Designing a minibinder against a Bacteroidota GTP pyrophosphokinase

Our target is a GTP pyrophosphokinase from Bacteroidota, or possibly just one domain of that protein.

Here is the target sequence: MDKPEVTENYDDIVFGKEQVQLDYTLSKCCNPIPGDSVFGFTTVSEGIKVHKNNCPNAISLQSKFAYRIISAKWIDSTQREHKADLVLTGIDRLGLVQEVTQVISEFMSVNIKSISFSSDDGIFKGEITVVVTNKKILQTLMQNLNKINGIDKVTRS

And here is the 64-residue minibinder we start from: MKKRRKIELRFEIFFNGEELTVTISFDEKGKWKFSVLENANKELVKIIFELFNEARRRALEELQ

Folding the sequences together gives this model.
Amino acid sequence: MDKPEVTENYDDIVFGKEQVQLDYTLSKCCNPIPGDSVFGFTTVSEGIKVHKNNCPNAISLQSKFAYRIISAKWIDSTQREHKADLVLTGIDRLGLVQEVTQVISEFMSVNIKSISFSSDDGIFKGEITVVVTNKKILQTLMQNLNKINGIDKVTRS
Amino acid sequence: MKKRRKIELRFEIFFNGEELTVTISFDEKGKWKFSVLENANKELVKIIFELFNEARRRALEELQ
Repeated sequence: MDKPEVTENYDDIVFGKEQVQLDYTLSKCCNPIPGDSVFGFTTVSEGIKVHKNNCPNAISLQSKFAYRIISAKWIDSTQREHKADLVLTGIDRLGLVQEVTQVISEFMSVNIKSISFSSDDGIFKGEITVVVTNKKILQTLMQNLNKINGIDKVTRS
Repeated sequence: MKKRRKIELRFEIFFNGEELTVTISFDEKGKWKFSVLENANKELVKIIFELFNEARRRALEELQ
């Protein structure tokens, strides 16, 4: 059974020495993307604009308005906790519930908030609410659940 | 009126200052439902599923 591989997936920006999350917009002049070296420029009316360090306008902003510059850094926001609802369907059998829970419990970063499993006329249905900090881990969990003999489909609702 | 026979078990479990509720039901047609409400944690996962397995075994004996 596969263990999750944790990789960084930069998708948000933090600011300043304390690395705080603040509202921001990406500058159209340089179109920064995840992984670029960036800085924030505080504005009076539009909040923080994010520029690449090599932006053509960066020298002008830094020399004229140094007091508005705030350090910025891309982060992997998957470090934040996210609730996810999973729906499992399949054919009930002895040991199915045990196998499902063994897969779930092996993922150390997955916390279970609720479980609702049922079987009617041999048809298994499971609903699970989990809390994850990494969406790659969630995808791996779903793949492993789908491998269980008796599970037909695993989806996010 | 005659009701279909059904066994419903409700457990309140207290662990590390948290409370969780486990509900398990079985009927005479072999239908079952198992739910854990709020604050399930992975330390209790094995215990909760052992509880379900024992309840299922006993329900099959009682409901014939």

The site on the target combines an exposed strand edge, running from K113 to D120, with a neighbouring helix that presents V97, Q98, T101, S105 and E106. Loops add D92 and L94 at one end and I112 at the other. Every structure and binding effect we discuss is computed, and none is measured.

The starting binder lays its third strand along that edge. Its W32, F34, V36 and N39 make backbone hydrogen bonds with target S119, F117, I115 and K113, respectively, and W32 also fits its large ring among target D92, V97, F117 and F124. From the binder's helix, F49 and F52 lean on target V97, while R56 forms a salt bridge with target D92. We build each mutant on the best design so far and compare it with that design. Replacements always refer to binder residues.

1. We begin with S35->V, where the serine sits on the binder's pairing strand and rests against target S116. The replacement is predicted to be neutral, so we keep the starting design. Valine meets the same target serine. Its branched side chain generally suits a strand, but this small polar neighbour probably offers little hydrophobic surface to bury.

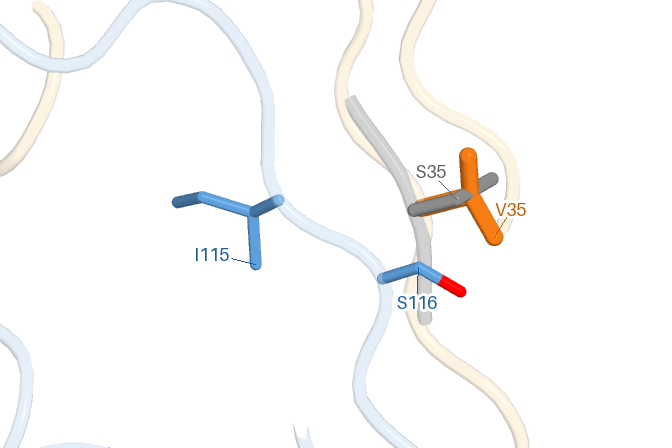
S35->V near target I115 and S116, with the old side chain gray, the new one orange and target residues blue, as in all the close-ups. Throughout, dashed lines are the polar contacts of just the one model drawn; the text follows the consensus of the predictions, so the two can differ.

2. Next comes G30->V. This glycine lies at the start of the same strand and only grazes target S119. The mutant is far less likely to bind, by the model, which finds no reliable arrangement for the complex. So marginal a contact hardly explains that. Glycine can adopt backbone angles that valine cannot, and the binder may need them to enter this strand.

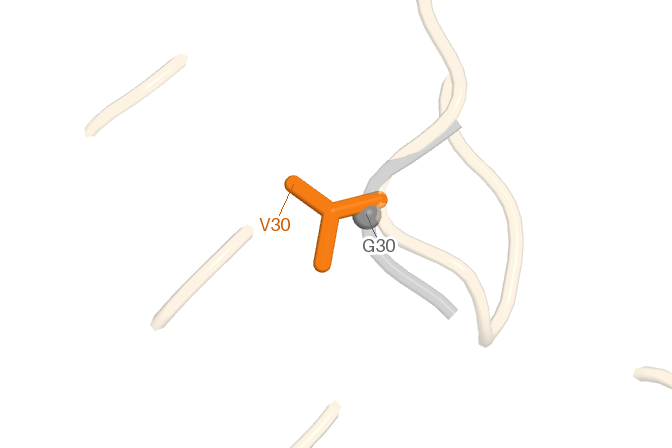
G30->V, with no target residue near enough to be drawn.

3. In K33->I we change a strand lysine that lies against target S118. This is predicted to be damaging, and the lysine stays. Isoleucine only brushes target F117 and S118. Perhaps a long, flexible side chain with a polar tip suits this serine-rich face of the strand better than a short hydrophobic branch.

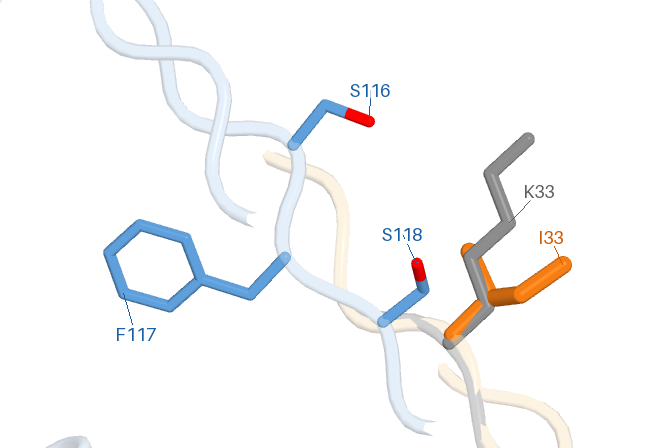
K33->I opposite target S116, F117 and S118.

4. Now consider F52->Y, on the binder's helix, where the phenylalanine presses on target V97. The prediction is strongly deleterious, with no dependable model of the bound state. Tyrosine adds just a hydroxyl, but a buried hydroxyl needs both room and a hydrogen-bond partner. This hydrophobic spot may provide neither.

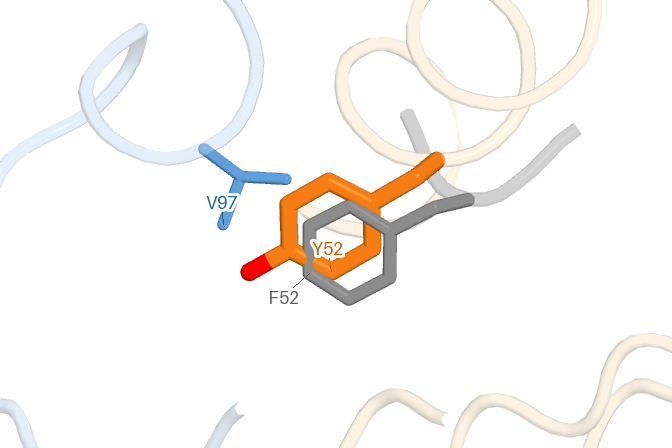
F52->Y beside target V97.

5. With V45->M we move along the helix to a valine that scarcely reaches target T101, S105 and I112. The replacement is predicted to be advantageous, and this mutant becomes the best design so far. Methionine packs against target I112, and elsewhere binder F34 gains contact with target I115 and binder R56 with target L94. The longer hydrophobic side chain probably spans a gap that valine leaves open. We carry M45 forward.

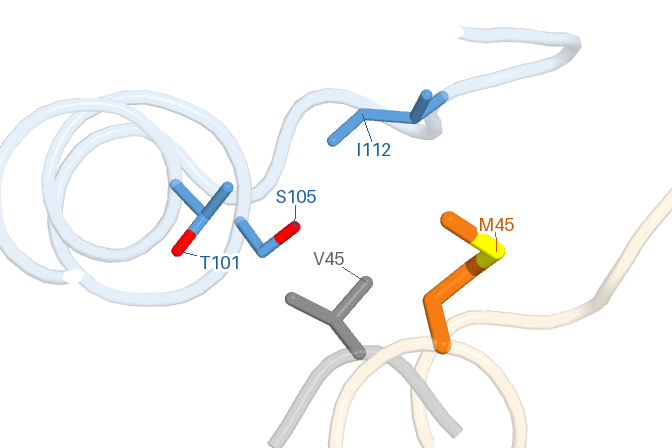
V45->M among target T101, S105 and I112.

6. Our next mutant combines K31->Y + F34->S + R56->F. K31 rests on target D120. F34 contacts target V97, I115 and F117 and pairs with the backbone of F117, while R56 has its salt bridge to target D92 and touches L94. Together the replacements are predicted to be severely damaging, and the model cannot place the binder with confidence. Losing a central aromatic ring could account for this, as could removing positive charges beside two aspartates. We cannot separate those effects here.

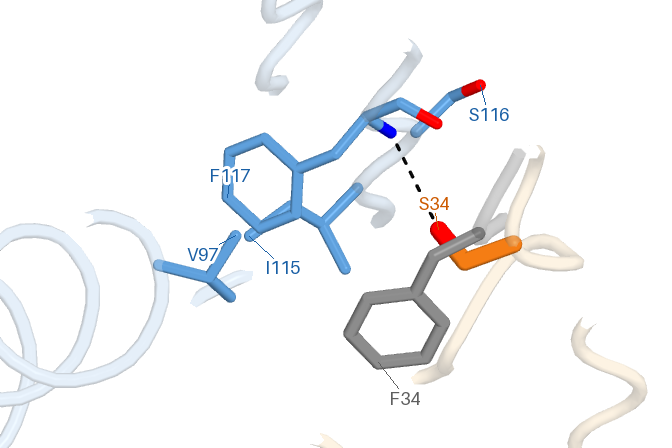
F34->S, one of three replacements, near target V97, I115, S116 and F117.

7. We turn to K33->H + V36->A + K46->R. In the best design so far, K33 is only loosely in touch with target F117 and S118, and the helix residue K46 with target E106. V36 packs against target I115 and hydrogen-bonds to its backbone. By the model, this mutant is much less likely to bind. Yet H33 contacts target S118 and hydrogen-bonds to S116, A36 keeps both interactions with I115, and R46 still grazes E106. Binder N53 even gains a hydrogen bond to target Q98, although binder F34 loses target V97. That loss may matter, but the contacts do not readily explain so large a drop.

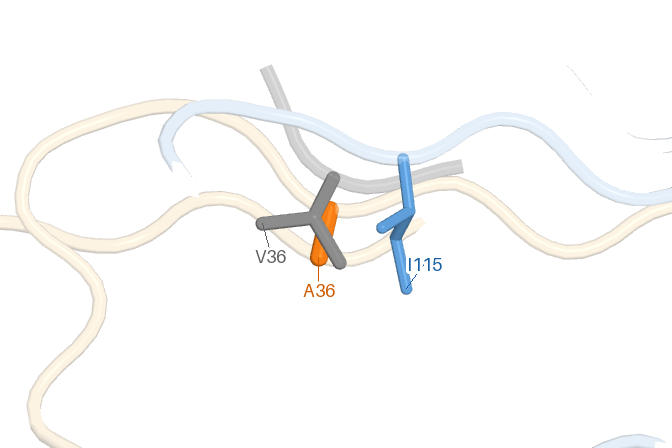
V36->A, one of three replacements, next to target I115.

8. Here we take V36->A alone, again changing the valine that packs and pairs with target I115. It is predicted to be deleterious, though less so than the preceding triple, and we retain valine. Alanine preserves both interactions, while binder K42 gains contact with target E106 and binder N53 hydrogen-bonds to target Q98. Nothing in those contacts accounts for the result. With the present neighbours, trimming two methyl groups may leave the interface underfilled.

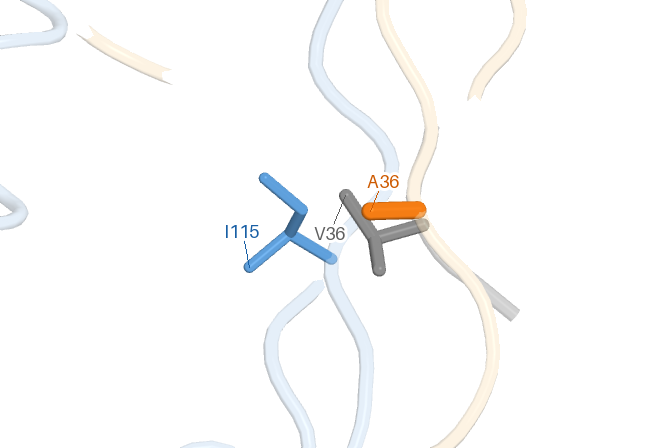
V36->A on its own, next to target I115.

9. The next combination is E38->Q + K46->N + F49->H. The loop residue E38 skims target K113 and S114, and K46 skims target E106. F49 is more deeply involved, now packing against target T101, I112 and I115. The model makes this mutant less likely to bind. Q38 and N46 remain peripheral, while H49 contacts target Q98 and T101, hydrogen-bonds to T101 and leaves both isoleucines. Binder A40 gains a backbone hydrogen bond with target I112, and binder M45 reaches target T101. A polar ring near a hydrophobic patch may be costly, but so may removing two charges that sit near opposite ones on the target.

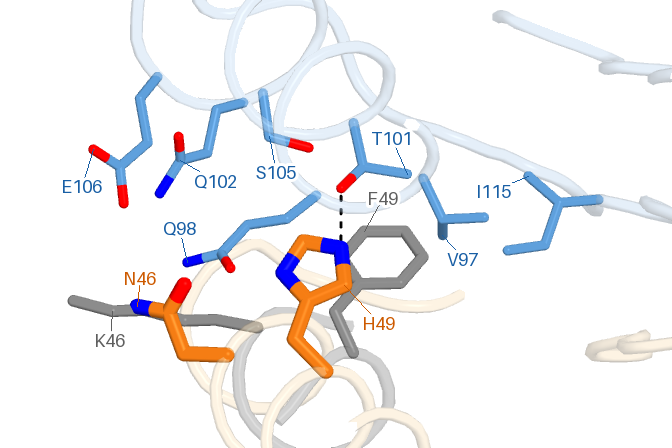
F49->H and K46->N, facing target V97, Q98, T101, Q102, S105, E106 and I115.

10. L37->E changes a leucine at the end of the pairing strand that makes only glancing contact with target S114. The model predicts that it is tolerated, without a gain, so leucine remains. Glutamate comes just within reach of target K113 but forms no salt bridge. The position is probably exposed enough for water to accommodate the charge.

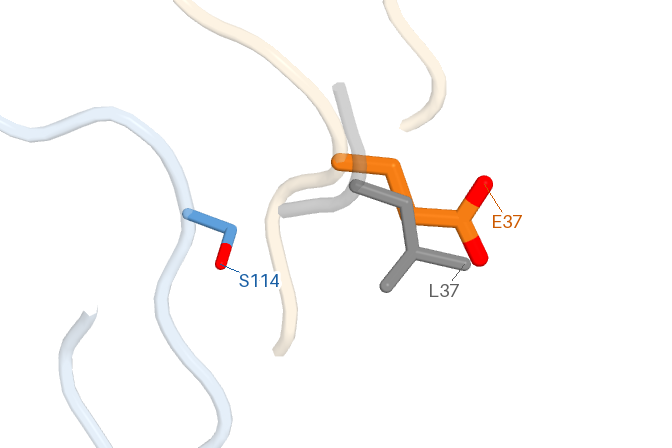
L37->E near target S114.

11. Now we try F34->Y, at the strand phenylalanine that contacts target V97, I115 and F117 and pairs with the backbone of F117. This is predicted to be highly damaging, and no trustworthy complex emerges. The three target side chains are all nonpolar, so an added hydroxyl would probably be crowded or left without a partner. As at binder position 52, keeping an aromatic ring is not enough.

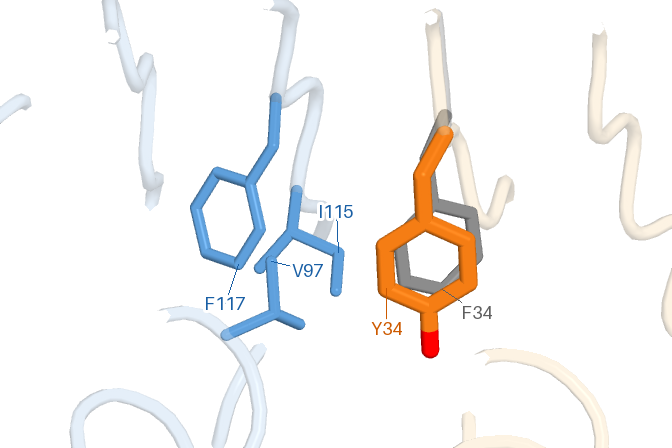
F34->Y among target V97, I115 and F117.

12. In K31->V + K42->M + L60->E, we change the lysine beside target D120, a helix lysine that hydrogen-bonds to the backbone of target S105, and a helix leucine that rests on target L94. The predicted effect is deleterious. V31 still meets D120, M42 trades the hydrogen bond for packing against target I112, and E60 hardly reaches L94. Binder N53 gains contact with target Q98, but binder F34 loses V97 and binder R56 loses L94. Looser hydrophobic packing is a plausible cause, although no single replacement can be blamed.

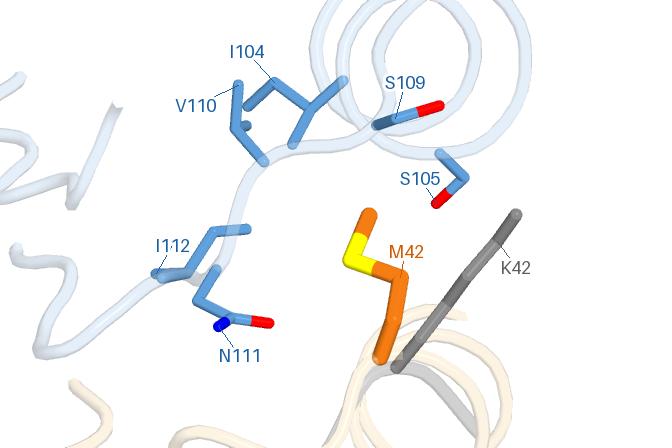
K42->M, one of three replacements, near target I104, S105, S109, V110, N111 and I112.

13. We return to the leucine that brushes target S114, this time with L37->D. The mutant is about as likely to bind as the best design so far, by the model, and is not adopted. Aspartate makes the same faint contact. With leucine and both acids performing alike, this side chain seems to contribute little.

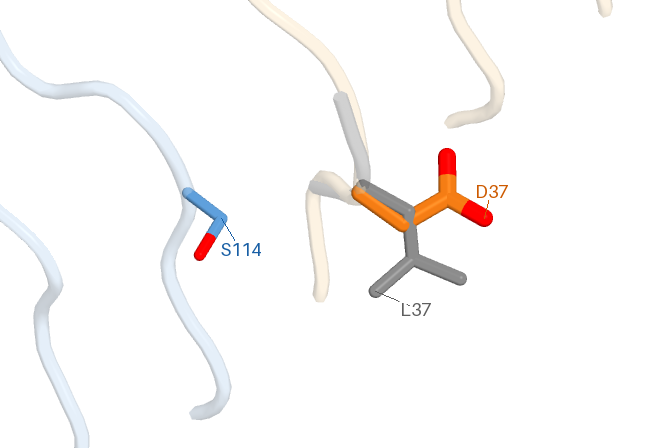
L37->D near target S114.

14. Next we have K33->S + F34->R + E38->M. K33 lightly touches target F117 and S118, E38 lightly touches target K113 and S114, and F34 sits against target V97, I115 and F117. The combination is predicted to be very damaging, leaving the binder with no credible placement. Putting a charge into that hydrophobic patch is the obvious suspect, and it fits the results with serine and tyrosine at position 34. Still, only the tyrosine was tested alone.

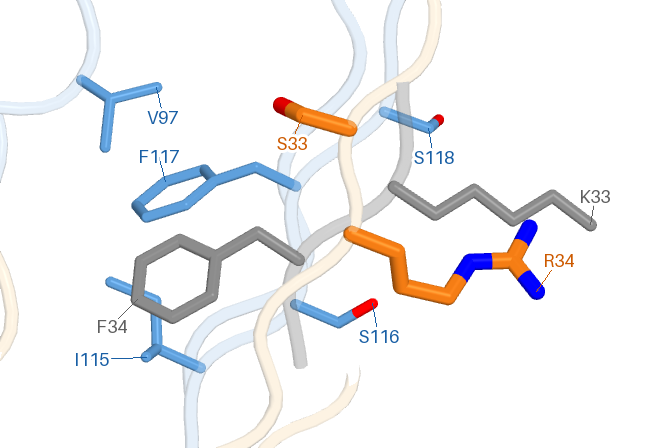
F34->R and K33->S, opposite target V97, I115, S116, F117 and S118.

15. We now combine S35->T + A40->I + F49->M. S35 lies against target S116, the loop residue A40 only just reaches target I112, and F49 contacts target T101, I112 and I115. This mutant is predicted to be beneficial and becomes the best design so far, so all three replacements go forward. T35 keeps the contact with S116. I40 packs against I112 and hydrogen-bonds to its backbone, while M49 lies along the target helix at V97, Q98 and T101. Binder M45 also gains target T101, and binder N53 hydrogen-bonds to target Q98. The larger loop residue and the flexible methionine may share the space more effectively, but the credit belongs to the set.

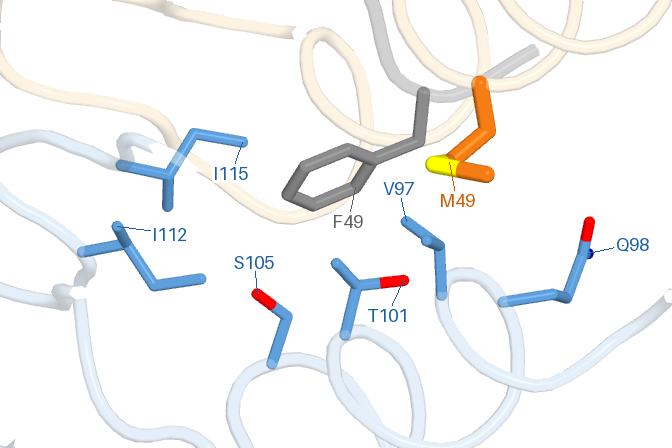
F49->M, one of three replacements, near target V97, Q98, T101, S105, I112 and I115.

16. On this new background we make V36->A, where the valine still packs against target I115 and pairs with its backbone. This time the replacement is predicted to be advantageous, and we carry it forward. Alanine retains both interactions, and binder N39 gains a backbone hydrogen bond with target K113. The same replacement was predicted to be deleterious in mutant 8, so its effect depends on the surrounding residues. With I40 and M49 in place, a smaller side chain may let the strand settle closer to the target.

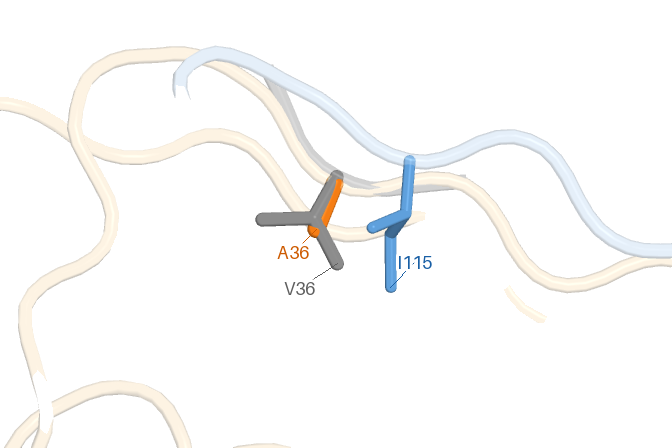
V36->A beside target I115.

17. Consider A36->V + N53->D + R56->L. A36 packs and pairs with target I115, N53 hydrogen-bonds to target Q98, and R56 forms the salt bridge with target D92 while touching L94. The mutant is far less likely to bind, by the model. V36 keeps its interactions with I115, but binder N39 loses its backbone bond with target K113. D53 barely reaches Q98, and L56 gives up the salt bridge and only skims L94. Restoring valine undoes the previous gain, and the two lost polar interactions probably add to the cost, in shares we cannot assign.

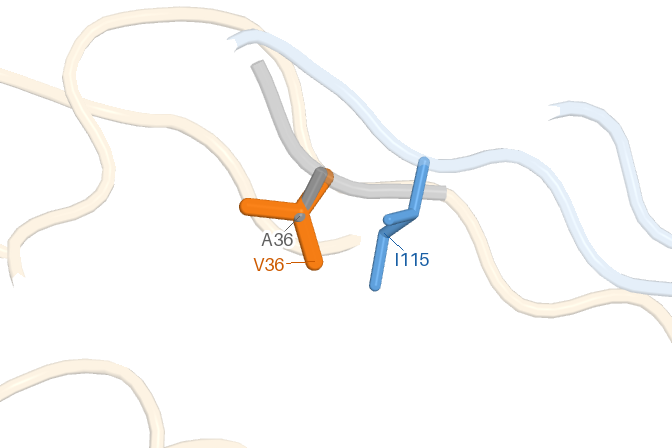
A36->V, one of three replacements, beside target I115.

The best design overall is therefore mutant 16, which carries S35->T + V36->A + A40->I + V45->M + F49->M. It has a confidently modelled interface and is predicted to be far more likely to bind than the starting design.

Here is its sequence: MKKRRKIELRFEIFFNGEELTVTISFDEKGKWKFTALENINKELMKIIMELFNEARRRALEELQ

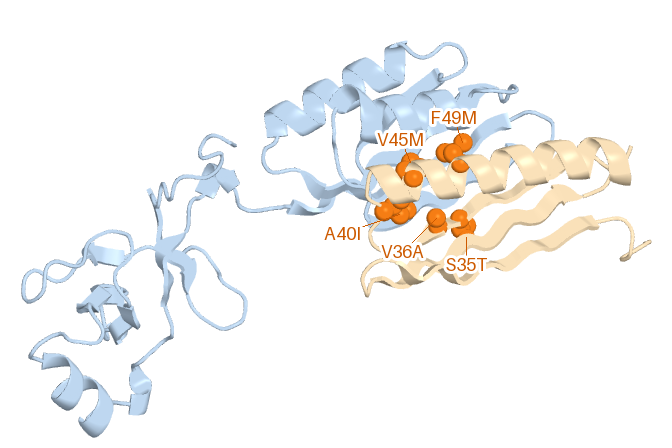
The final complex, with the target pale blue, the binder pale orange and the side chains that differ from the start shown as orange spheres.

What does this target want from a binder? The predictions favor a strand that pairs with its exposed edge from S119 to I112, through binder positions 32, 34, 36, 39 and 40, backed by close hydrophobic packing. Binder W32 makes extensive contacts, though it is never varied. Phenylalanine is favored at binder position 34, against target V97, I115 and F117, and at position 52, against target V97. Toward target T101 and I112, the model prefers methionine at binder position 45, along with I40 and M49, which arrive together with T35. Alanine at position 36 is favored only in that company.

Around this core, the predictions support keeping binder R56 beside target D92 and binder N53 beside target Q98, although neither is tested alone. Binder positions 35 and 37 accept some variety. The changes to avoid, by the model, are tyrosine at 34 or 52, probably any polar or charged residue at 34, valine in place of G30, and isoleucine in place of K33. An extra hydrogen bond is no guarantee of a better prediction, and the size of each packing residue has to be chosen with its neighbours in mind.